Mutating an antibody Fv against large ribosomal subunit protein uL22

The target, uL22: MENKTAKAYLRYVRISPRKVQIVCDLIRGKDAGTAMAILMQTHKSASEPLQKLLKSAVANAENNFGMDPSKLVVSEVFATPGPILKRMMPRAQGRAYRINKRTSHVTLAVTEKA

The starting Fv, numbered sequentially along its heavy and light chains: VH: QVQLQESGPGLVKPSETLSLTCTVSGGSISSGFYYWGWIRQPPGKGLEWIGSIYGGRDTKYNPSLKSRVTISVDTSKNQFSLKMNSMTAADTAVYYCARESYNPTGKYVLEEDTFVGYWGQGTLVTVSS VL: QSALTQPPSVSGAPGQRVAISCTGSSANIGAGNDVHWYQQLPRTAPKLLIYGENNRPSGVPDRFSGSQSGTSASLVITGLQPEDEADYFCQSYDSSLSAQVFGTGTKVTVL

Computed backbone of the complex, before any changes:
């Protein structure tokens, strides 16, 4: 009740859930500023999408709920499987080749501490 | 509460350089969550985005102005600045500094999709001899 | 020559509904970029009114709502109040101009 929470979502991220979850684990429980600093120095494919997601959650917290961004903590962050994207890769000899691309849905919540 | 305040000269001679500073209070310019930008409004007219800076060094400028605009940050003073060269009478306007937020609700995730959450009070800059 | 065009003015009596259109192109609203709206009271700086098509920031009355479809957006004010007399601007990102673009502005007059 006294802790306010704001969420943000990314859908259809073209990175596997396992790869996203590894980066999620780095920022879970951190204050928002520390989480952003970690993401900006982390050189993994999921880092940039999670930076966007964190910015989104902070923007929601501040603009929709009137929260103080300096008091926000990443209270929840996780990836779930999205659709598998099926593609046909053309080959020089006329043979097509199927490629499966995993996607993720990513949720991030920030909570205002008193 | 975050507040933005423009400072600088109200009068600039033609061909000279405008230099404006925005002082940020109630929040840190180095937080990493925001773009810091400049927007102008000629008297009685609409708004024109000039440019923004993110992370203290990643600048984006309106291409129509890019050749004569520089935006920079001074984190030690919690300030960011606009320099605009070769001023003309057409550049007479109210200049606003701005804190921009990434749009969290877009159908597609676009880092260029920002909105202005906080505006400075505005400072009139007149270009006249 | 603005990439986002608005009617110069609209008017309504107190309590009435007014709508402000914002017409763009395939390079901005039509590319799926959201529209943001600002209210500018006389002799003041603009203030954020709607972001992300239809999200109201904390403190903005629920009589303000937004929508967008195709290459156009609309701001609707229901239950028009005298304090709503102001200029209103839409904004979106334009990928062909590589710039944030603002609409031409609409003055709302309360009769």
């Amino acid at each position: 009740m006294e802790n306010k929470t704001a969420k943000a979502y990314l859908r259809y991220v073209r990175i596997s859930p396992r790869k996203v979850q590894i980066v999620c684990d780095l920022i879970r429980g951190k204050d928002a500023g520390t989480a952003m600093a970690i993401l900006m120095q982390t050189h993994k494919s999921a880092s940039e999408p999670l930076q966007k997601l964190l910015k989104s959650a902070v923007a929601n917290a501040e603009n929709n709920f009137g929260m103080d961004p300096s008091k926000l903590v990443v209270s929840e962050v996780f990836a779930t499987p999205g659709p598998i994207l099926k593609r046909m890769m053309p080959r020089a000899q006329g043979r097509a080749y199927r490629i499966n691309k995993r996607t993720s849905h990513v949720t991030l919540a920030v909570t205002e501490k008193a | 509460q975050v507040q933005l305040q423009e400072s600088g000269p109200g009068l600039v001679k033609p061909s000279e350089t405008l230099s404006l500073t925005c002082t940020v209070s109630g929040g840190s310019i180095s937080s990493g969550f925001y773009y810091w930008g400049w927007i102008r409004q000629p008297p009685g007219k609409g708004l024109e985005w000039i440019g923004s800076i993110y992370g203290g060094r990643d600048t984006k400028y309106n291409p129509s102005l890019k050749s004569r605009v520089t935006i920079s940050v001074d984190t030690s003073k919690n300030q960011f600045s606009l320099k605009m060269n070769s001023m003309t009478a057409a550049d007479t306007a109210v200049y606003y500094c701005a804190r921009e937020s990434y749009n969290p609700t877009g159908k597609y995730v676009l880092e260029e999709d920002t909105f202005v959450g906080y505006w400075g009070q505005g400072t009139l800059v007149t270009v006249s001899s | 020559q603005s990439a986002l065009t608005q009617p110069p003015s609209v008017s309504g009596a107190p309590g009435q509904r007014v709508a402000i259109s914002c017409t763009g192109s395939s390079a901005n609203i039509g590319a799926g970029n959201d529209v943001h709206w600002y209210q500018q009271l006389p002799r003041t700086a603009p203030k954020l009114l709607i972001y992300g098509e239809n999200n109201r920031p904390s403190g903005v009355p629920d009589r303000f709502s937004g929508s967008q479809s195709g290459t156009s957006a609309s701001l609707v004010i229901t239950g028009l109040q005298p304090e709503d007399e102001a200029d209103y601007f839409c904004q979106s990102y334009d990928s062909s101009l590589s710039a944030q673009v603002f609409g031409t502005g609409t003055k709302v007059t309360v009769l």

All structures and binding outcomes here were computed, not measured.

1. With serine in place of heavy Asp58 and alanine in place of heavy Ser101, the first mutant was predicted to bind worse than the starting Fv, which remained the working design. Asp58, in CDR-H2, had made no lasting contact, and Ser101, in CDR-H3, had only grazed target Ala59 and Asn63. The mutant could not be placed reliably, and such sparse contacts did not explain the loss.

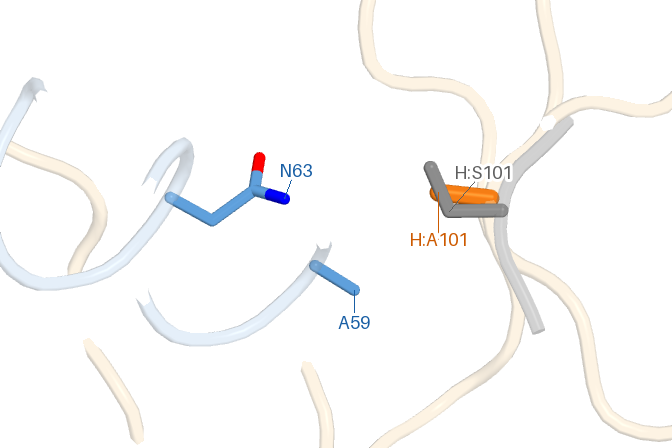
Alanine in place of heavy Ser101 near target Ala59 and Asn63, with old side chains gray, new ones orange and target residues blue. Only one of the repeated predictions is pictured each time, with dashes for its possible hydrogen bonds; the description keeps to bonds found in a majority of the models.

2. Lysine in place of heavy Arg99, with histidine in place of light Tyr51, left predicted affinity about the same, and neither was kept. Lysine preserved the CDR-H3 salt bridge to target Glu62. The framework tyrosine had hydrogen-bonded to target Asn60 and Asn64, whereas the shorter histidine reached only Asn64. Some CDR-H3 packing also disappeared, at no evident cost.

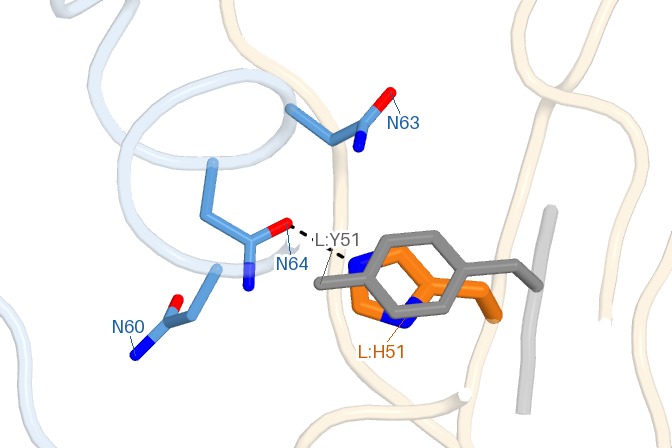
Histidine in place of light Tyr51, with target Asn60, Asn63 and Asn64.

3. Proline in place of heavy Gly32 and leucine in place of heavy Phe33 gave a mutant expected to be a far weaker binder, and it was discarded. In CDR-H1, Phe33 had lain against target Ala32, Gly33, Met36, Leu54, Lys55 and Val58, a largely nonpolar helical patch. No dependable complex emerged. Proline restricts a backbone that glycine leaves flexible and may have distorted the loop, though neither mutation was tested alone.

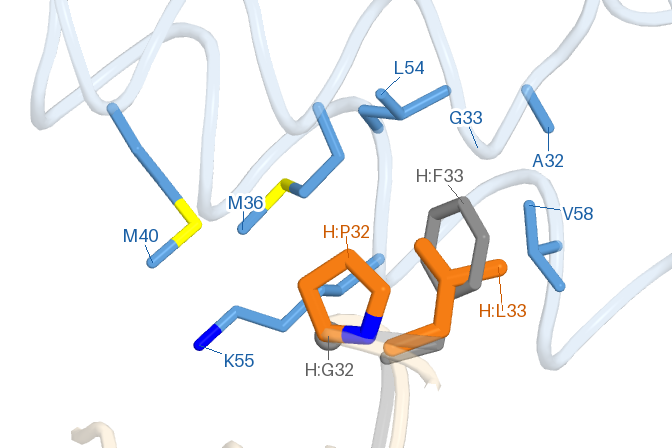
Proline in place of heavy Gly32 and leucine in place of heavy Phe33, with target residues including Met36, Leu54 and Val58.

4. Predicted affinity hardly moved with lysine in place of heavy Ser31 and tyrosine in place of heavy Gly32, so the working design stood. Both original residues had skimmed target Met36. Lysine found no steady partner, while tyrosine settled against target Gly33, Met36 and Met40. There was evidently room for a ring, but the added contact brought the pair no net gain.

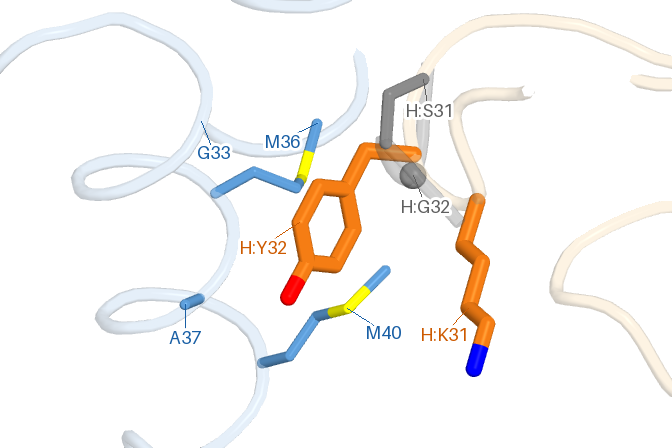
Lysine in place of heavy Ser31 and tyrosine in place of heavy Gly32, with target Gly33, Met36, Ala37 and Met40.

5. Phenylalanine in place of heavy Tyr54, with tryptophan in place of heavy Tyr102, was expected to hurt greatly and was dropped. Tyr54, in CDR-H2, had touched the target only lightly, but Tyr102, in CDR-H3, had rested on target Lys52, Lys55 and Ser56. The mutant's position was uncertain; the larger indole may have fitted poorly against that helix.

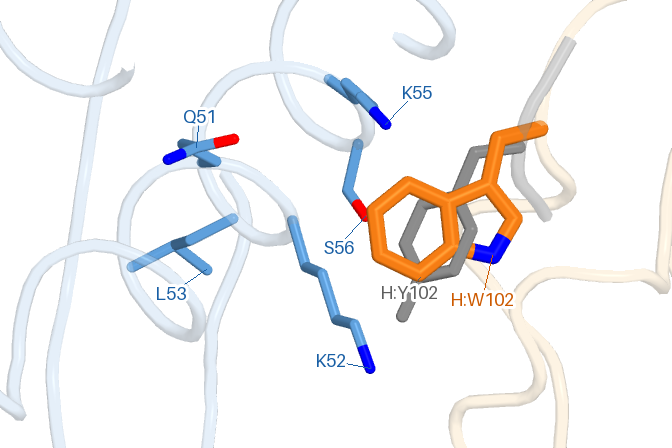
Tryptophan in place of heavy Tyr102, with target residues including Lys52, Lys55 and Ser56.

6. The next mutant carried glycine in place of heavy Ser101, and aspartate in place of both heavy Asn103 and light Pro57. Predicted affinity fell sharply, and it was set aside. The original residues had only brushed target Ser56, Ala59, Asn63 and Asn64. With no reliable model, the contacts offered no explanation, although looser loops or charges lacking partners were possibilities.

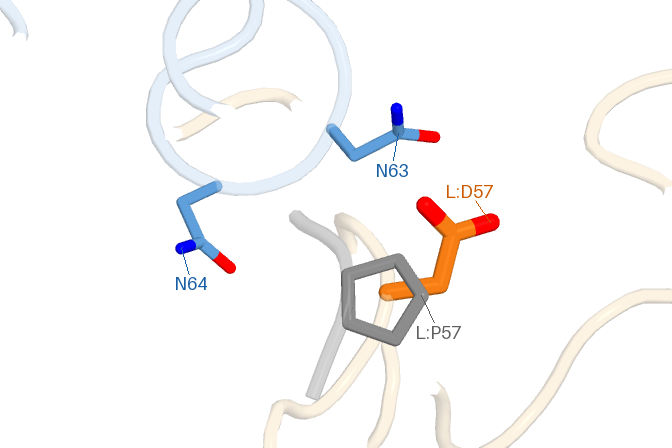
Aspartate in place of light Pro57 near target Asn63 and Asn64, with the mutant laid onto the earlier design's pose.

7. With tryptophan in place of heavy Glu111 and phenylalanine in place of light Tyr51, the Fv was predicted to bind worse, and neither was retained. Glu111, in CDR-H3, had leaned on target Lys52 while sitting near the like charge of target Glu48. Tryptophan removed that charge but added bulk, and phenylalanine lacked the hydrogen-bonding hydroxyl. The binding mode was unresolved, and either could have been responsible.

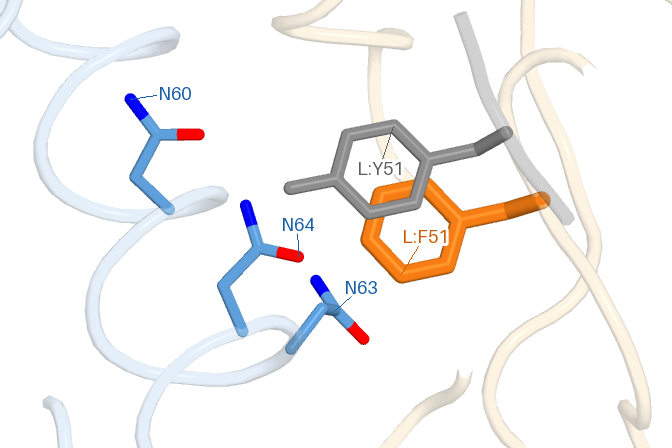
Phenylalanine in place of light Tyr51, with target Asn60, Asn63 and Asn64.

8. Valine in place of heavy Phe33, aspartate in place of heavy Asn103 and isoleucine in place of light Tyr51 made for a much weaker predicted binder, which was abandoned. No trustworthy pose was found. Valine may have been too short for the nonpolar patch, but Asp103 had also appeared in mutant 6 and was equally suspect.

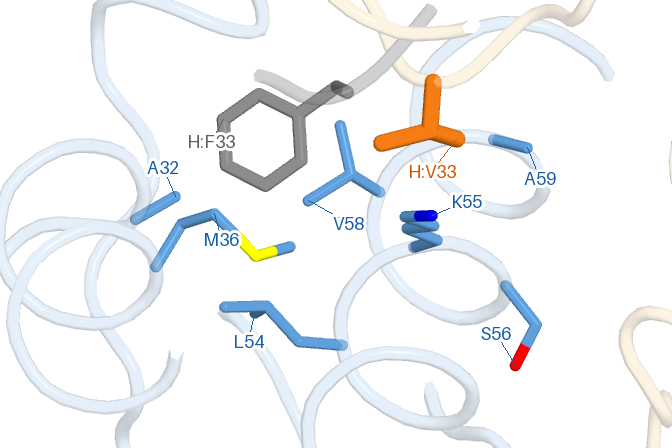
Valine in place of heavy Phe33, with target residues including Ala32, Met36, Leu54 and Val58.

9. Predicted affinity dropped steeply with asparagine in place of heavy Arg99 and glutamine in place of light Arg56, and the working design was unchanged. Arg56, in CDR-L2, had scarcely met target Asn63 and Asn64, whereas Arg99 had paired with target Glu62. The complex could not be modelled with confidence. Since lysine had been tolerated at 99, losing that positive charge was the likelier cause.

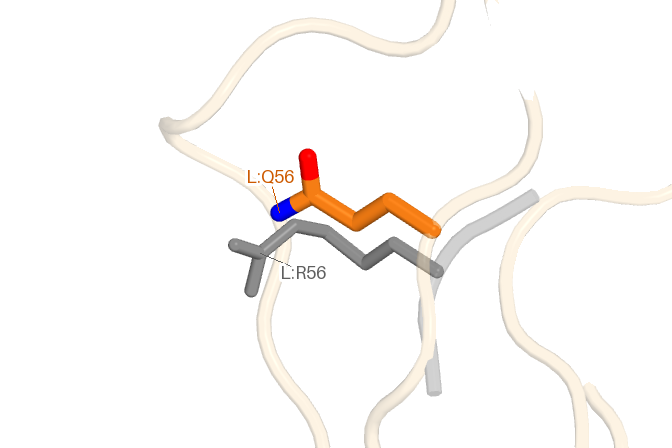
Glutamine in place of light Arg56, with no target residue close enough to be drawn.

10. Serine in place of heavy Gly32, glycine in place of heavy Tyr35 and phenylalanine in place of heavy Tyr102 were together expected neither to help nor to hurt, and were not adopted. Serine remained peripheral, and glycine gave up a faint contact with target Lys55. Phe102 kept its packing against Lys55 alone, suggesting that the hydroxyl at 102 was dispensable.

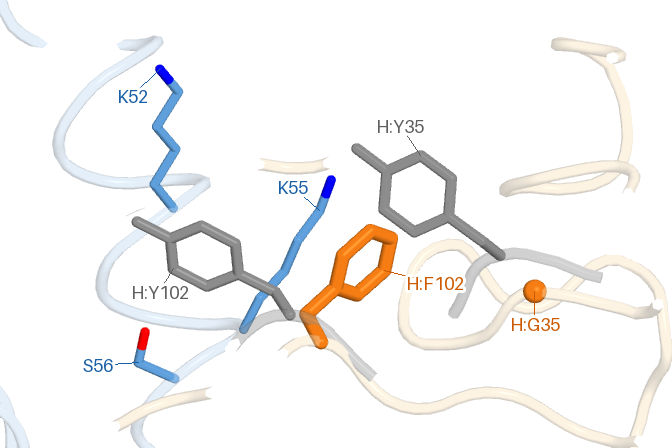
Glycine in place of heavy Tyr35 and phenylalanine in place of heavy Tyr102, with target Lys52, Lys55 and Ser56.

11. With asparagine in place of heavy Phe115 and glutamine in place of light Ser58, the mutant was predicted to bind about as well as the working design, which stayed. Both positions lost their hold on target Asn63: packing from CDR-H3 and a backbone hydrogen bond from CDR-L2. Glutamine lay against target Asn64 instead, and a new salt bridge from heavy Glu112 to target Lys52 may have compensated.

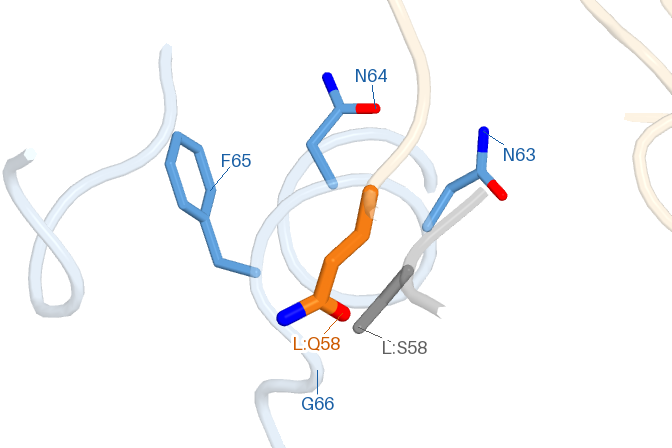
Glutamine in place of light Ser58, with target Asn63, Asn64, Phe65 and Gly66.

12. Arginine in place of heavy Tyr34, with histidine in place of heavy Glu111, was predicted to bind far worse and was not kept. Tyr34, in CDR-H1, had hydrogen-bonded to target Glu62. Arginine might seem a natural partner for that acid, yet no convincing complex formed in the model. Added positive charge near heavy Arg99, or loss of an acid near the target's lysines, may have mattered.

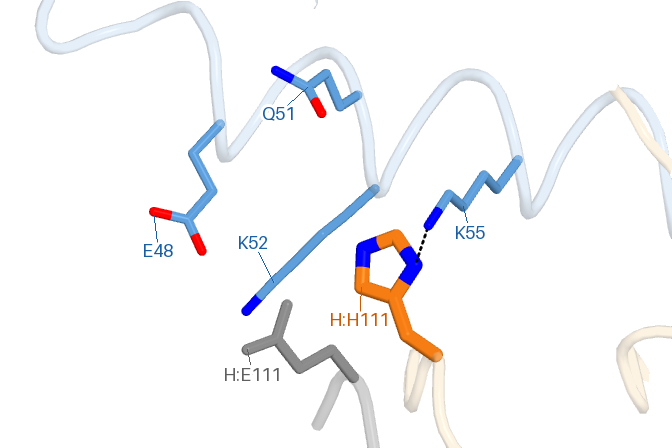
Histidine in place of heavy Glu111, with target Glu48, Gln51, Lys52 and Lys55.

13. Glutamate in place of heavy Tyr54, lysine in place of heavy Arg99 and isoleucine in place of light Tyr51 left predicted affinity roughly level, and none was carried forward. Glu54 formed a salt bridge with target Lys55, and Lys99 again paired with target Glu62. Isoleucine lost the tyrosine's hydrogen bonds, though light Asn55 gained one to target Asn64. Gains and losses may have cancelled.

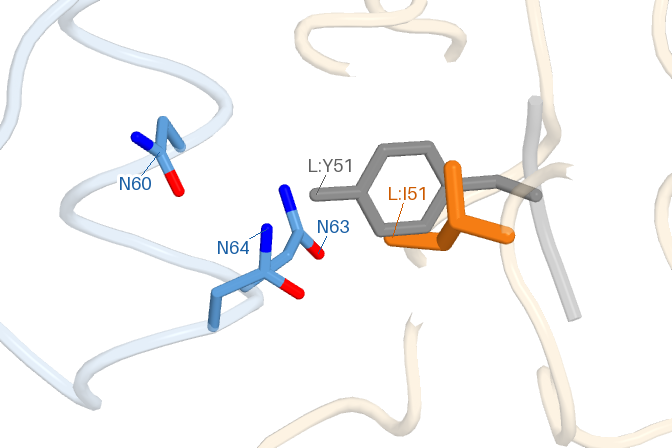
Isoleucine in place of light Tyr51, with target Asn60, Asn63 and Asn64.

14. Leucine in place of heavy Phe33 and phenylalanine in place of heavy Tyr34 raised predicted affinity greatly, and this became the working design. Leucine covered less of the patch, keeping target Ala32, Met36 and Leu54. Phe34 traded the hydrogen bond to target Glu62 for nonpolar packing against target Val58 and Pro69. Heavy Tyr118 now hydrogen-bonded to Glu62, and heavy Glu111 formed a salt bridge with target Lys55. The pair seemed to share the hydrophobic surface better, which also cast suspicion on the proline in mutant 3.

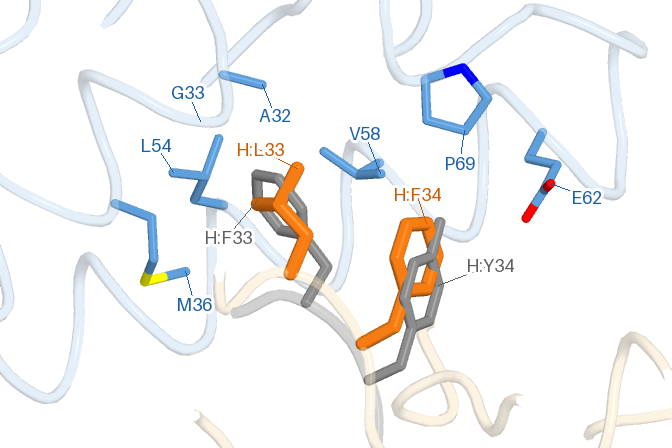
Leucine in place of heavy Phe33 and phenylalanine in place of heavy Tyr34, with target residues including Met36, Leu54, Val58, Glu62 and Pro69.

15. With alanine in place of heavy Gly106, proline in place of heavy Val109 and tyrosine in place of heavy Glu112, the mutant was expected to be a stronger binder, and all three were kept. Val109 had packed against target Lys52, whereas Pro109 hydrogen-bonded to it through the backbone. Heavy Tyr54 also gained packing on target Lys55. Positions 106 and 112 had no stable contact before or after, so a stiffer CDR-H3 was one possible explanation.

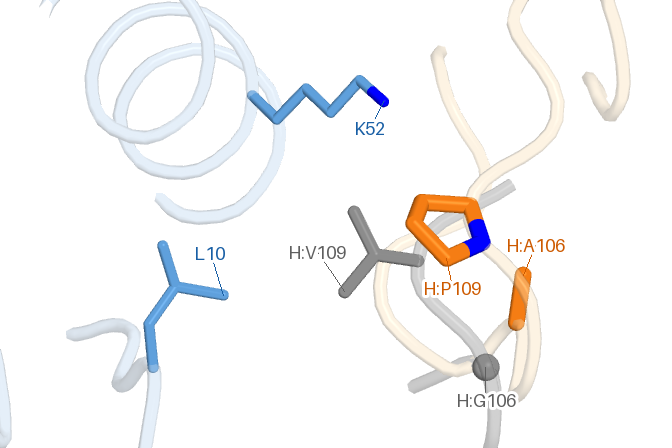
Alanine in place of heavy Gly106 and proline in place of heavy Val109, with target Leu10 and Lys52.

16. Aspartate in place of heavy Tyr35, with valine in place of heavy Pro104, was predicted to bind better and became the working design. At 35, a hydrogen bond to target Lys55 became a salt bridge. Pro104 had lain on target Ser56, Ala59 and Asn60; valine kept Ser56 and reached the nonpolar target Leu10 and Leu53. Heavy Tyr108 gained target Val13 and Arg14, and heavy Leu110 gained Leu10. These additions apparently outweighed several losses, including the Pro109 hydrogen bond.

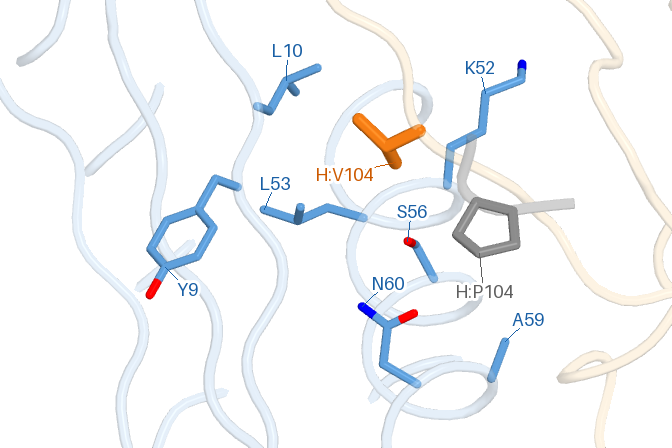
Valine in place of heavy Pro104, with target residues including Leu10, Leu53, Ser56, Ala59 and Asn60.

17. Serine in place of heavy Asn103 and phenylalanine in place of heavy Val104 lowered predicted affinity, and neither was kept. Serine lost a slight contact with target Ser56. Phenylalanine retained target Leu10 and Ser56 but exchanged Leu53 for Tyr9. The ring may have been too large to sit where valine did, although the serine could also have contributed.

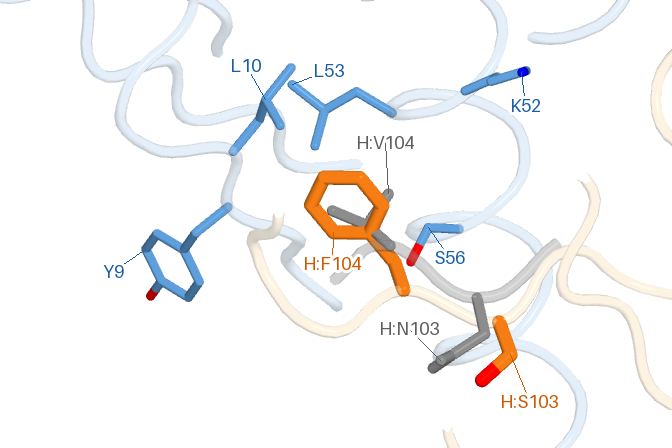
Serine in place of heavy Asn103 and phenylalanine in place of heavy Val104, with target Tyr9, Leu10, Lys52, Leu53 and Ser56.

Mutant 16 was the best design, with a confidently modelled interface and far higher predicted affinity than the start. It carried heavy Leu33, Phe34, Asp35, Val104, Ala106, Pro109 and Tyr112, with the light chain unchanged.

Its sequence: VH: QVQLQESGPGLVKPSETLSLTCTVSGGSISSGLFDWGWIRQPPGKGLEWIGSIYGGRDTKYNPSLKSRVTISVDTSKNQFSLKMNSMTAADTAVYYCARESYNVTAKYPLEYDTFVGYWGQGTLVTVSS VL: QSALTQPPSVSGAPGQRVAISCTGSSANIGAGNDVHWYQQLPRTAPKLLIYGENNRPSGVPDRFSGSQSGTSASLVITGLQPEDEADYFCQSYDSSLSAQVFGTGTKVTVL

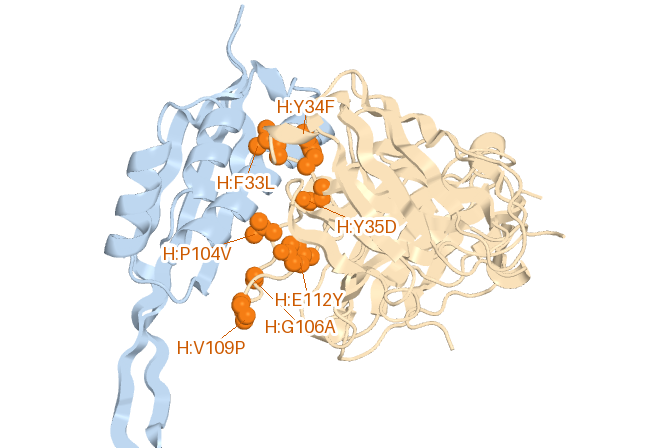
The final complex, with the target pale blue, the Fv pale orange and side chains that differ from the start as orange spheres.

The predictions favored nonpolar cover on two parts of uL22. Heavy Leu33 and Phe34 served the patch of target Ala32, Met36, Leu54, Val58 and Pro69, while a compact valine at heavy 104, with heavy Leu110, served the region around target Leu10 and Leu53. They also favored complementary charges: an acid at heavy 35 for target Lys55, and arginine or lysine at heavy 99 for target Glu62. Tyrosine or phenylalanine at heavy 102 suited the Lys55 stretch of helix. Light Tyr51 and Ser58 supplied hydrogen bonds to target Asn60, Asn63 and Asn64, though these sometimes proved replaceable.

Choices to avoid, all inferred from combined mutations, were a neutral residue at heavy 99, larger rings at heavy 102 and 104, and, also on the heavy chain, proline at 32, valine at 33, arginine at 34, aspartate at 103, and tryptophan or histidine at 111.